Nanobody mutations against a PTS EIIA type-2 domain-containing protein

The target, a PTS EIIA type-2 domain-containing protein: MTEIKEVIREELIKMELKKRNKREVILELIDLLYEYGVVKDKEKFFEDVWAREQITPTGVGFGVAIPHAKSSAVVSPVVAIGKSSRGVDFEAIDDKPVHLVFLIGVPENARDLHLKILSSLSRRLVHEEFREALMRAKSPHEIVEILSKNIEG

The starting nanobody: QVQLQESGGGLVQAGGSLRLSCTTSGFTSSIKVISWFRQAPGEEREFVGAILLALGFIYYADSVKGRFTISRDNAKNTFYLQMNSLKTEDTAVYYCAAAVGSRIKVTRPSSYNYWGQGTQVTVSS

Computed backbone of the complex, before any changes:
């Protein structure tokens, strides 16, 4: 099983998202991945994430969204994380704003790795205390620590 | 086609507990969300709770949080609503519903493609 800590980097965490809607937040996080060098084609990755989002929206509620795609534009498996104190209109299925966005990208040859990463995150994100810890975190380092060590809840 | 059948309704005193069941059949692999709604006479259907099957997120209306619990038994294709600390205002016909579409809002009846026939829950003082 892929450990979530292996795909998360402090440099890929935005402590406060600038954008307030689904399309623009996905683009904002893709820009971060491109600047880091793990996405080589911003437009292609956006197209793949957006197409997946149209199948079933990934705003799963409780302030959480998990947009994702397998894409030829992605160099290595990665998660970009954005926090929003103001909230994002992510069309979440509970009709509430999203405050934590996890954008997952994997290379095209990674088979079902994106689903494994999604499942691993979801097992922890269903717990309110885990979500609250992430929202209270004051730095990307703290976010990485919570995601790396908080298996017990 | 998806078919849903509720059971477990009945008469219970306030403060008591009751467990409802929703058994699913047909193309159950197409189901993305299972939900419970309730309807008192003369009222619109009110959201009670839901489970997002692929990821395990469970949603509750504020009026039932802490008192009601949704669970599942995959082997029986059955979903449960455990209702504790029942109040007279919980009296209603309870429905389970299934959403298979791509545009789901868990609290909205219009998101759900299939509905059970309902089971009556009556809470006496």
């Amino acid at each position: 099983m892929t450990e979530i800590k292996e795909v998360i980097r402090e440099e890929l965490i935005k402590m406060e998202l600038k954008k307030r809607n689904k399309r623009e937040v996905i683009l904002e996080l893709i820009d971060l991945l491109y600047e880091y060098g793990v996405v080589k084609d911003k437009e292609k990755f956006f197209e793949d994430v957006w197409a997946r989002e149209q199948i079933t929206p990934t705003g799963v509620g409780f302030g959480v969204a998990i947009p994702h795609a397998k894409s030829s534009a992605v160099v290595s498996p990665v998660v970009a994380i954005g926090k929003s104190s103001r909230g994002v209109d992510f069309e979440a299925i509970d009709d509430k704003p999203v405050h934590l966005v996890f954008l997952i990208g994997v290379p095209e040859n990674a088979r079902d790795l994106h689903l494994k990463i999604l499942s691993s995150l979801s097992r922890r994100l269903v717990h309110e205390e885990f979500r609250e810890a992430l929202m209270r975190a004051k730095s990307p380092h703290e976010i990485v620590e919570i995601l790396s060590k908080n298996i017990e809840g | 086609q998806v078919q849903l059948q509720e059971s477990g309704g009945g008469l219970v005193q306030a403060g008591g507990s009751l467990r409802l069941s929703c058994t699913t059949s047909g193309f159950t692999s197409s189901i993305k969300v299972i939900s419970w709604f309730r309807q008192a006479p003369g009222e619109e259907r009110e959201f009670v709770g839901a489970i997002l099957l692929a990821l395990g997120f469970i949603y509750y209306a504020d009026s039932v949080k802490g008192r009601f619990t949704i669970s599942r038994d995959n082997a029986k294709n059955t979903f449960y609503l455990q209702m504790n600390s029942l109040k007279t205002e919980d009296t209603a016909v309870y429905y389970c519903a299934a959403a298979v579409g791509s545009r789901i809002k868990v609290t909205r009846p219009s998101s759900y493609n299939y509905w059970g026939q309902g089971t009556q829950v009556t809470v006496s003082s």

The site combines a hydrophobic patch, formed by target loop residues Val60 and Phe62 and helical residues Leu118, Ser122, Leu125 and Val126, with an acidic loop from Glu91 to Asp95. The target's Glu53 to Pro57 stretch borders it. The nanobody initially covers the patch with CDR2 and meets the acidic loop mainly with CDR3. Numbering is sequential along each chain and follows no antibody scheme.

All structures here are computed, so every effect on binding is a prediction rather than a measurement. Each candidate adds mutations to the incumbent, the best nanobody so far, and is compared with it.

K32P+Y59F is superior to the starting design by the score and becomes the incumbent. In CDR1, Lys32 only grazes target Ile55 and Thr56, whereas proline rests against Thr56. In CDR2, Phe59 lacks the tyrosine's hydrogen bond to the target's Val60 backbone but stays against Phe62, Ile93 and Asp94. Binder Leu55, Ser102 and Ile104 also gain contacts. This comparison alone cannot credit either mutation.

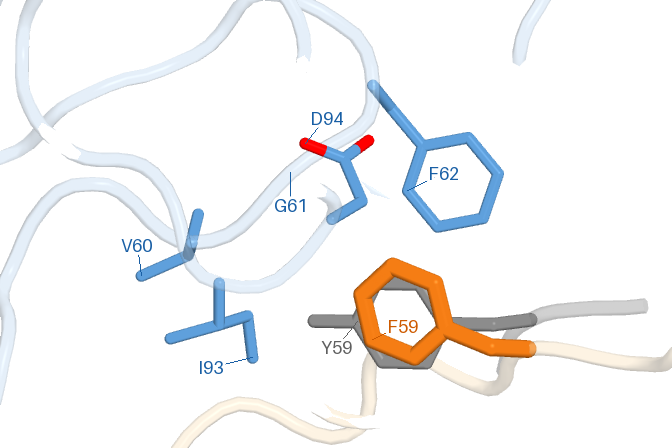
Y59F beside target Val60, Gly61, Phe62, Ile93 and Asp94, with the old side chain gray, the new one orange and target residues blue. Here and below, any dashes link polar atoms that lie close in one sampled model; the text counts only contacts that most of the models share.

A54K leaves predicted affinity about the same, and the incumbent stays. Neither alanine nor lysine at this CDR2 position makes lasting contact with the target, which probably explains why the added length and charge matter so little.

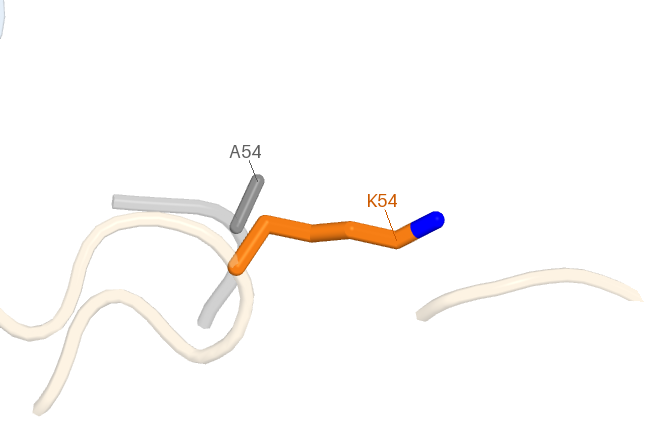
A54K, with no target residue near enough to be drawn.

F57N+F59R is a far poorer predicted binder and is dropped. In the incumbent, Phe57 lies against target Val60, Phe62, Leu125 and Val126, while Phe59 spans Phe62 and Ile93. The candidate cannot be placed reliably, so its contacts are unknown. Replacing both rings with polar side chains plausibly leaves the hydrophobic patch without a suitable partner.

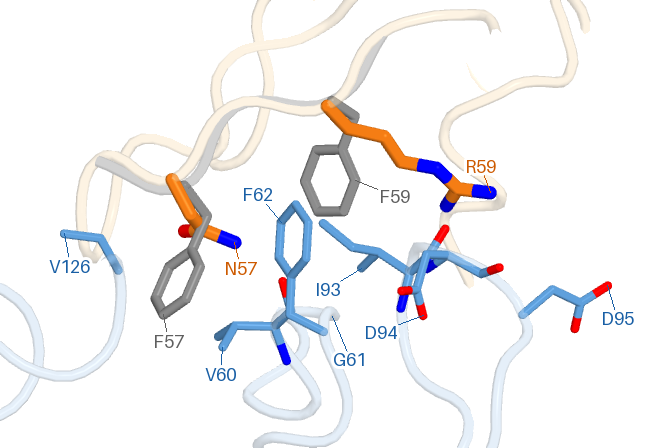
F57N+F59R laid onto the incumbent's pose, near target Val60, Phe62, Ile93, Asp94 and Val126.

With P32N+F59Y, predicted affinity increases, and this candidate takes over as incumbent. Asn32 forms a hydrogen bond to the backbone of target Ile55 and touches Pro57 as well as Thr56. Tyr59 recovers its bond to the target's Val60 backbone. Binder Ser102 gains contact with Thr56 and Pro57, while binder Ile104 loses its packing on Pro57. Either mutation could drive this step, but only K32N now differs from the start, so the net gain since then belongs to Asn32.

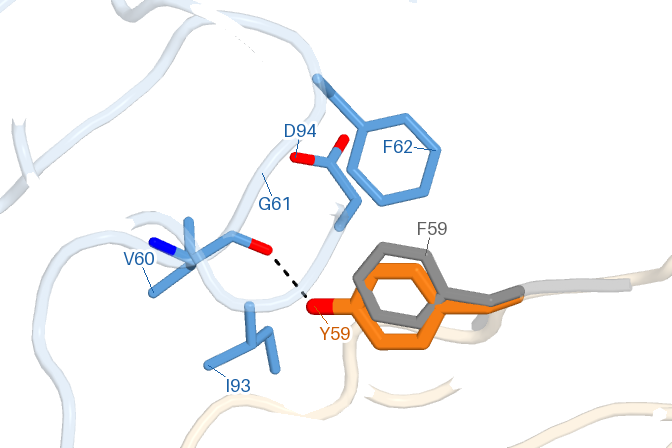
F59Y beside target Val60, Gly61, Phe62, Ile93 and Asp94.

F57W is predicted to stabilize the complex and is carried forward. Tryptophan keeps the phenylalanine's contacts with target Val60, Phe62, Leu125 and Val126, reaches Val64 and Ser122, and hydrogen-bonds to the Ser122 backbone. The indole offers a broader surface and an NH donor, which together appear to outweigh the lost contact between binder Tyr59 and target Asp94.

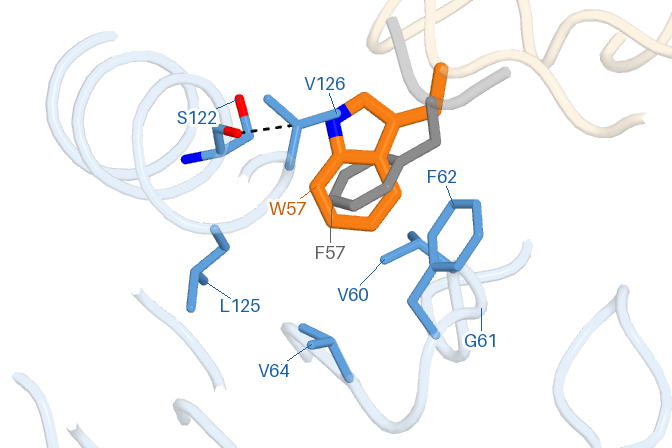
F57W among target Val60, Phe62, Val64, Ser122, Leu125 and Val126.

Y59V is far inferior by the score and is not kept. Tyrosine touches target Val60, Phe62 and Ile93 and bonds to the Val60 backbone, while valine reaches only Phe62. Binder Asn32 also loses its hold on target Ile55, Thr56 and Pro57, suggesting that a short side chain at 59 alters how the nanobody sits beyond that one position.

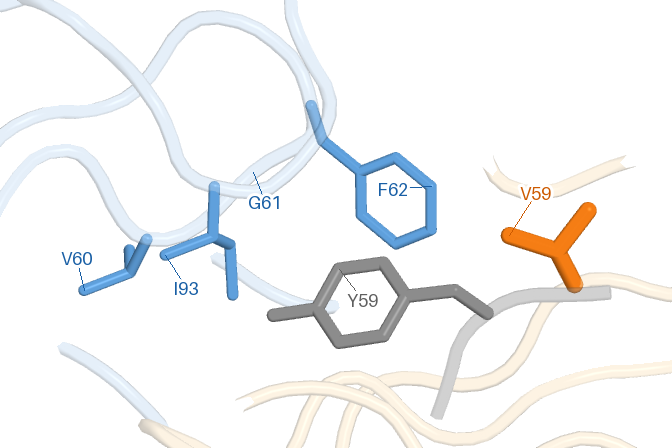
Y59V beside target Val60, Gly61, Phe62 and Ile93.

Under Y59F, predicted affinity decreases, so Tyr59 stays. The ring still meets target Phe62 and Ile93 and adds Gly61 and Asp94, but both the packing and the hydrogen bond with Val60 disappear. This isolates the value of the hydroxyl. It also suggests that the earlier K32P+Y59F pair advanced despite its phenylalanine, although the surrounding sequence differs.

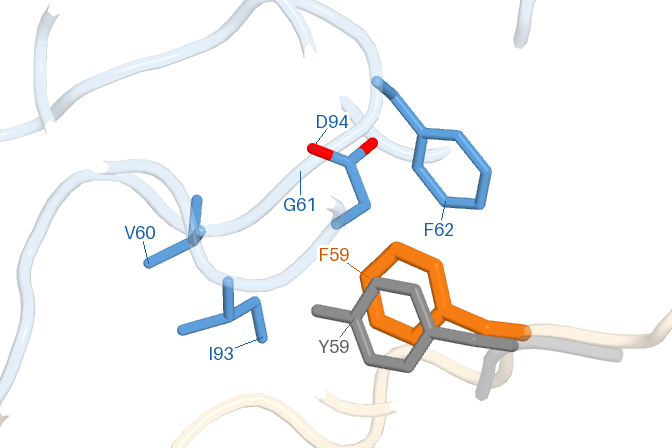
Y59F with target Val60, Gly61, Phe62, Ile93 and Asp94.

G101L+K105Y is predicted to destabilize the complex greatly and is set aside. In CDR3, Leu101 only skims the target, as glycine does. Tyr105 lies against target Glu91, Ala92 and Asp95 but gives up the lysine's salt bridge to Asp95 and hydrogen bond to the Ala92 backbone. Binder Asn32 loses its contacts too. Removing a positive charge beside an acidic loop is a likely cost, though replacing a flexible glycine may contribute.

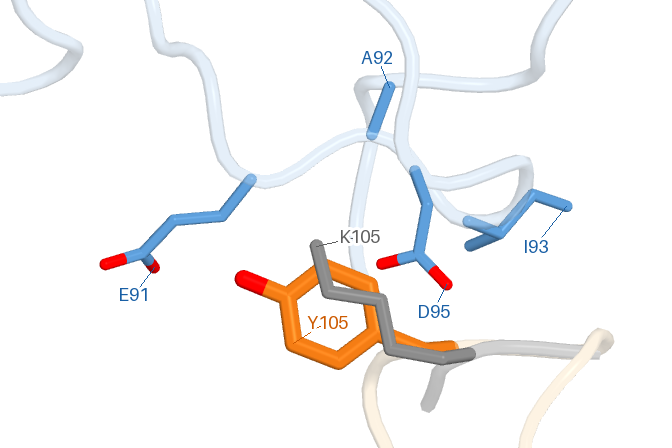
K105Y beside target Glu91, Ala92, Ile93 and Asp95.

N32I+S102V is about level with the incumbent by the score and does not replace it. Ile32 stays against target Thr56 and Pro57 without the hydrogen bond to Ile55. Ser102 bonds to the backbones of target Glu53 and Gln54, whereas Val102 simply rests on Gln54 and Ile55. New nonpolar contacts, including one between binder Leu55 and target Ile66, may offset the missing bonds.

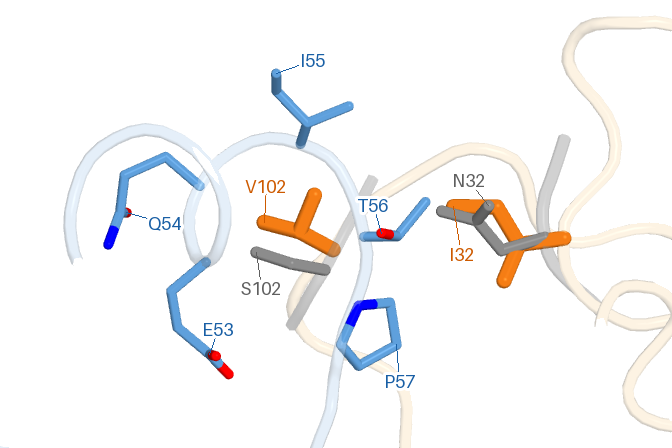
N32I+S102V along target Glu53, Gln54, Ile55, Thr56 and Pro57.

L52W+Y59M makes a much poorer predicted binder, and the incumbent stands. Leu52 and Tyr59 both lean on target Val60 and Ile93, but the candidate yields no trustworthy arrangement to compare with them. Tryptophan may crowd that shared space, and methionine lacks the tyrosine's ring and hydroxyl. Their separate effects are unknown.

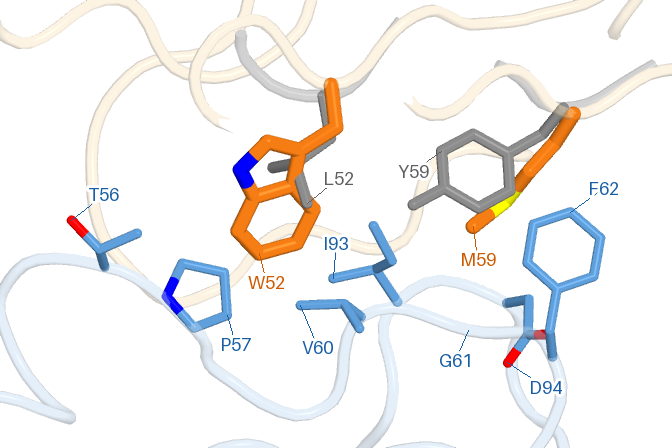
L52W+Y59M near target Thr56, Pro57, Val60, Phe62 and Ile93.

For W57H+I104M, predicted affinity decreases sharply, and neither mutation is kept. Trp57 is extensively engaged with the hydrophobic patch, while Ile104 only brushes target Pro57, Ala92 and Ile93. The candidate's binding geometry is uncertain. Its smaller, more polar histidine is the likelier cause, but the methionine cannot be excluded.

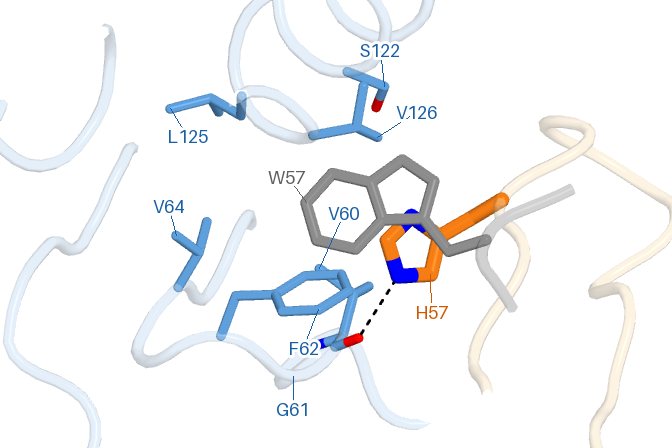
W57H among target Val60, Phe62, Val64, Ser122, Leu125 and Val126.

G101F+V106Y is inferior by the score by a wide margin and is discarded. In the incumbent, Gly101 hardly meets the target, and Val106 sits against target Ile93 with a hydrogen bond between their backbones. Two bulky rings may distort CDR3 or obstruct its approach, but without a dependable model of the complex, no contacts confirm this.

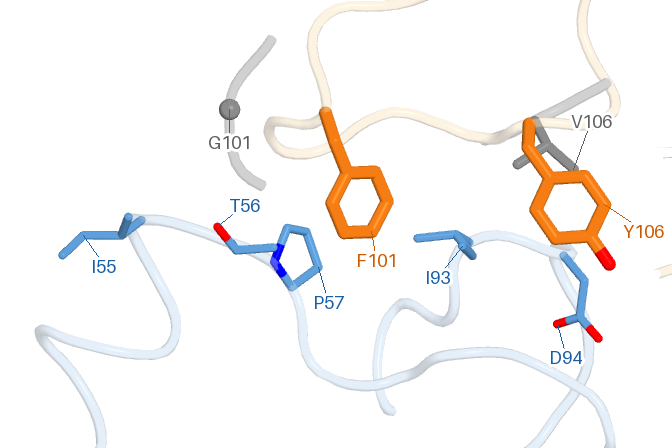
G101F+V106Y near target Ile55, Thr56, Pro57, Ile93 and Asp94.

N32L is predicted to destabilize the complex, so Asn32 remains. Leucine touches target Thr56 but loses Pro57 and the hydrogen bond to Ile55. Among other shifts, binder Ser102 loses its bond to target Glu53, and binder Leu55 leaves target Leu118. Because the Ile32 candidate holds level without the Ile55 bond, albeit alongside S102V, poorer fit may matter here as much as lost polarity.

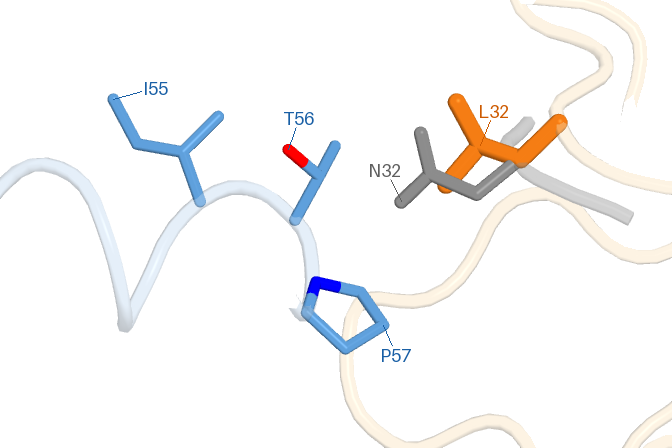
N32L beside target Ile55, Thr56 and Pro57.

N32T+W57F brings a large decrease in predicted affinity and is not adopted. Thr32 retains contact with target Thr56 and Pro57 but makes no bond to Ile55. Phe57 still covers the patch and touches target Ile66, yet loses Val64 and the bond to Ser122. Reversing the favorable F57W probably explains part of the drop, while the threonine's share is unresolved.

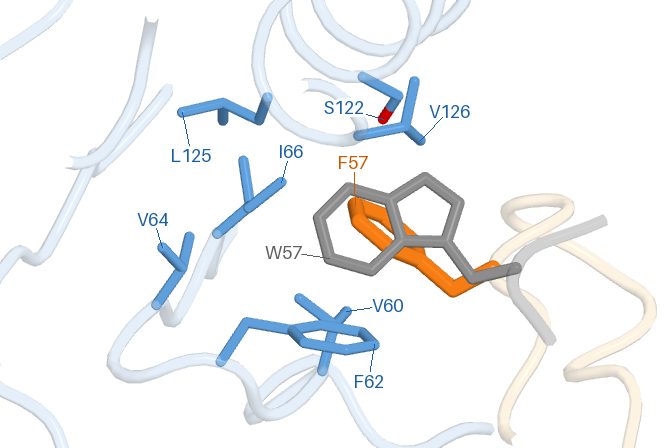
W57F among target Val60, Phe62, Val64, Ile66, Ser122, Leu125 and Val126.

W57F+V106A is a far poorer predicted binder, leaving the incumbent in place. Phe57 gives up target Val64 and Ser122, including the hydrogen bond. Ala106 preserves the backbone bond to target Ile93 but loses the valine's packing against it. Both side chains shrink, and both losses may contribute.

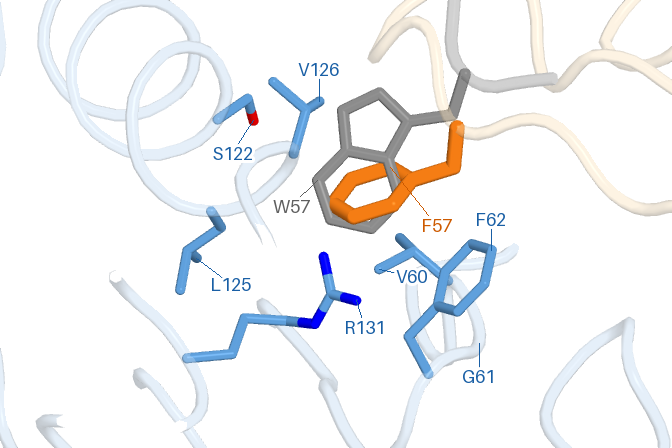
W57F with target Val60, Phe62, Ser122, Leu125, Val126 and Arg131.

The best design overall carries K32N+F57W, is far superior to the start by the score, and has a confidently predicted interface. Its sequence is: QVQLQESGGGLVQAGGSLRLSCTTSGFTSSINVISWFRQAPGEEREFVGAILLALGWIYYADSVKGRFTISRDNAKNTFYLQMNSLKTEDTAVYYCAAAVGSRIKVTRPSSYNYWGQGTQVTVSS

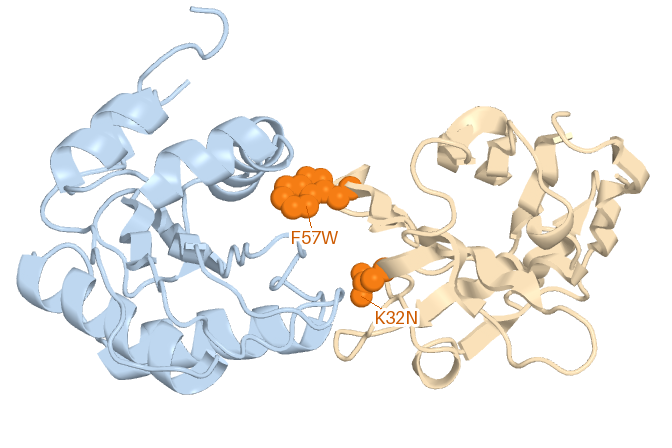
The whole final complex, with the target pale blue, the binder pale orange and the K32N and F57W side chains as orange spheres.

Against this target, the predictions favor a CDR2 that covers the hydrophobic patch with aromatic side chains able to hydrogen-bond to the target's backbone. Binder Trp57 does so at Ser122 and binder Tyr59 at Val60, and each outperforms phenylalanine in a direct comparison. Binder Leu52 and Leu55 complete the nonpolar surface. Beside target Ile55 to Pro57, asparagine is favored at binder position 32 over lysine or leucine, with binder Ser102 adding hydrogen bonds, although the Ile32 and Val102 pair is tolerated.

At the acidic loop, the favored design keeps binder Lys105 and Arg108 paired with target Asp95, and binder Val106 against target Ile93, though no single mutation tests these roles. The predictions argue against giving up the large rings at binder positions 57 and 59. Less certainly, since the evidence comes from paired mutations, they also disfavor extra bulk at 52 or 101, loss of the charge at 105, and a much larger or smaller side chain at 106.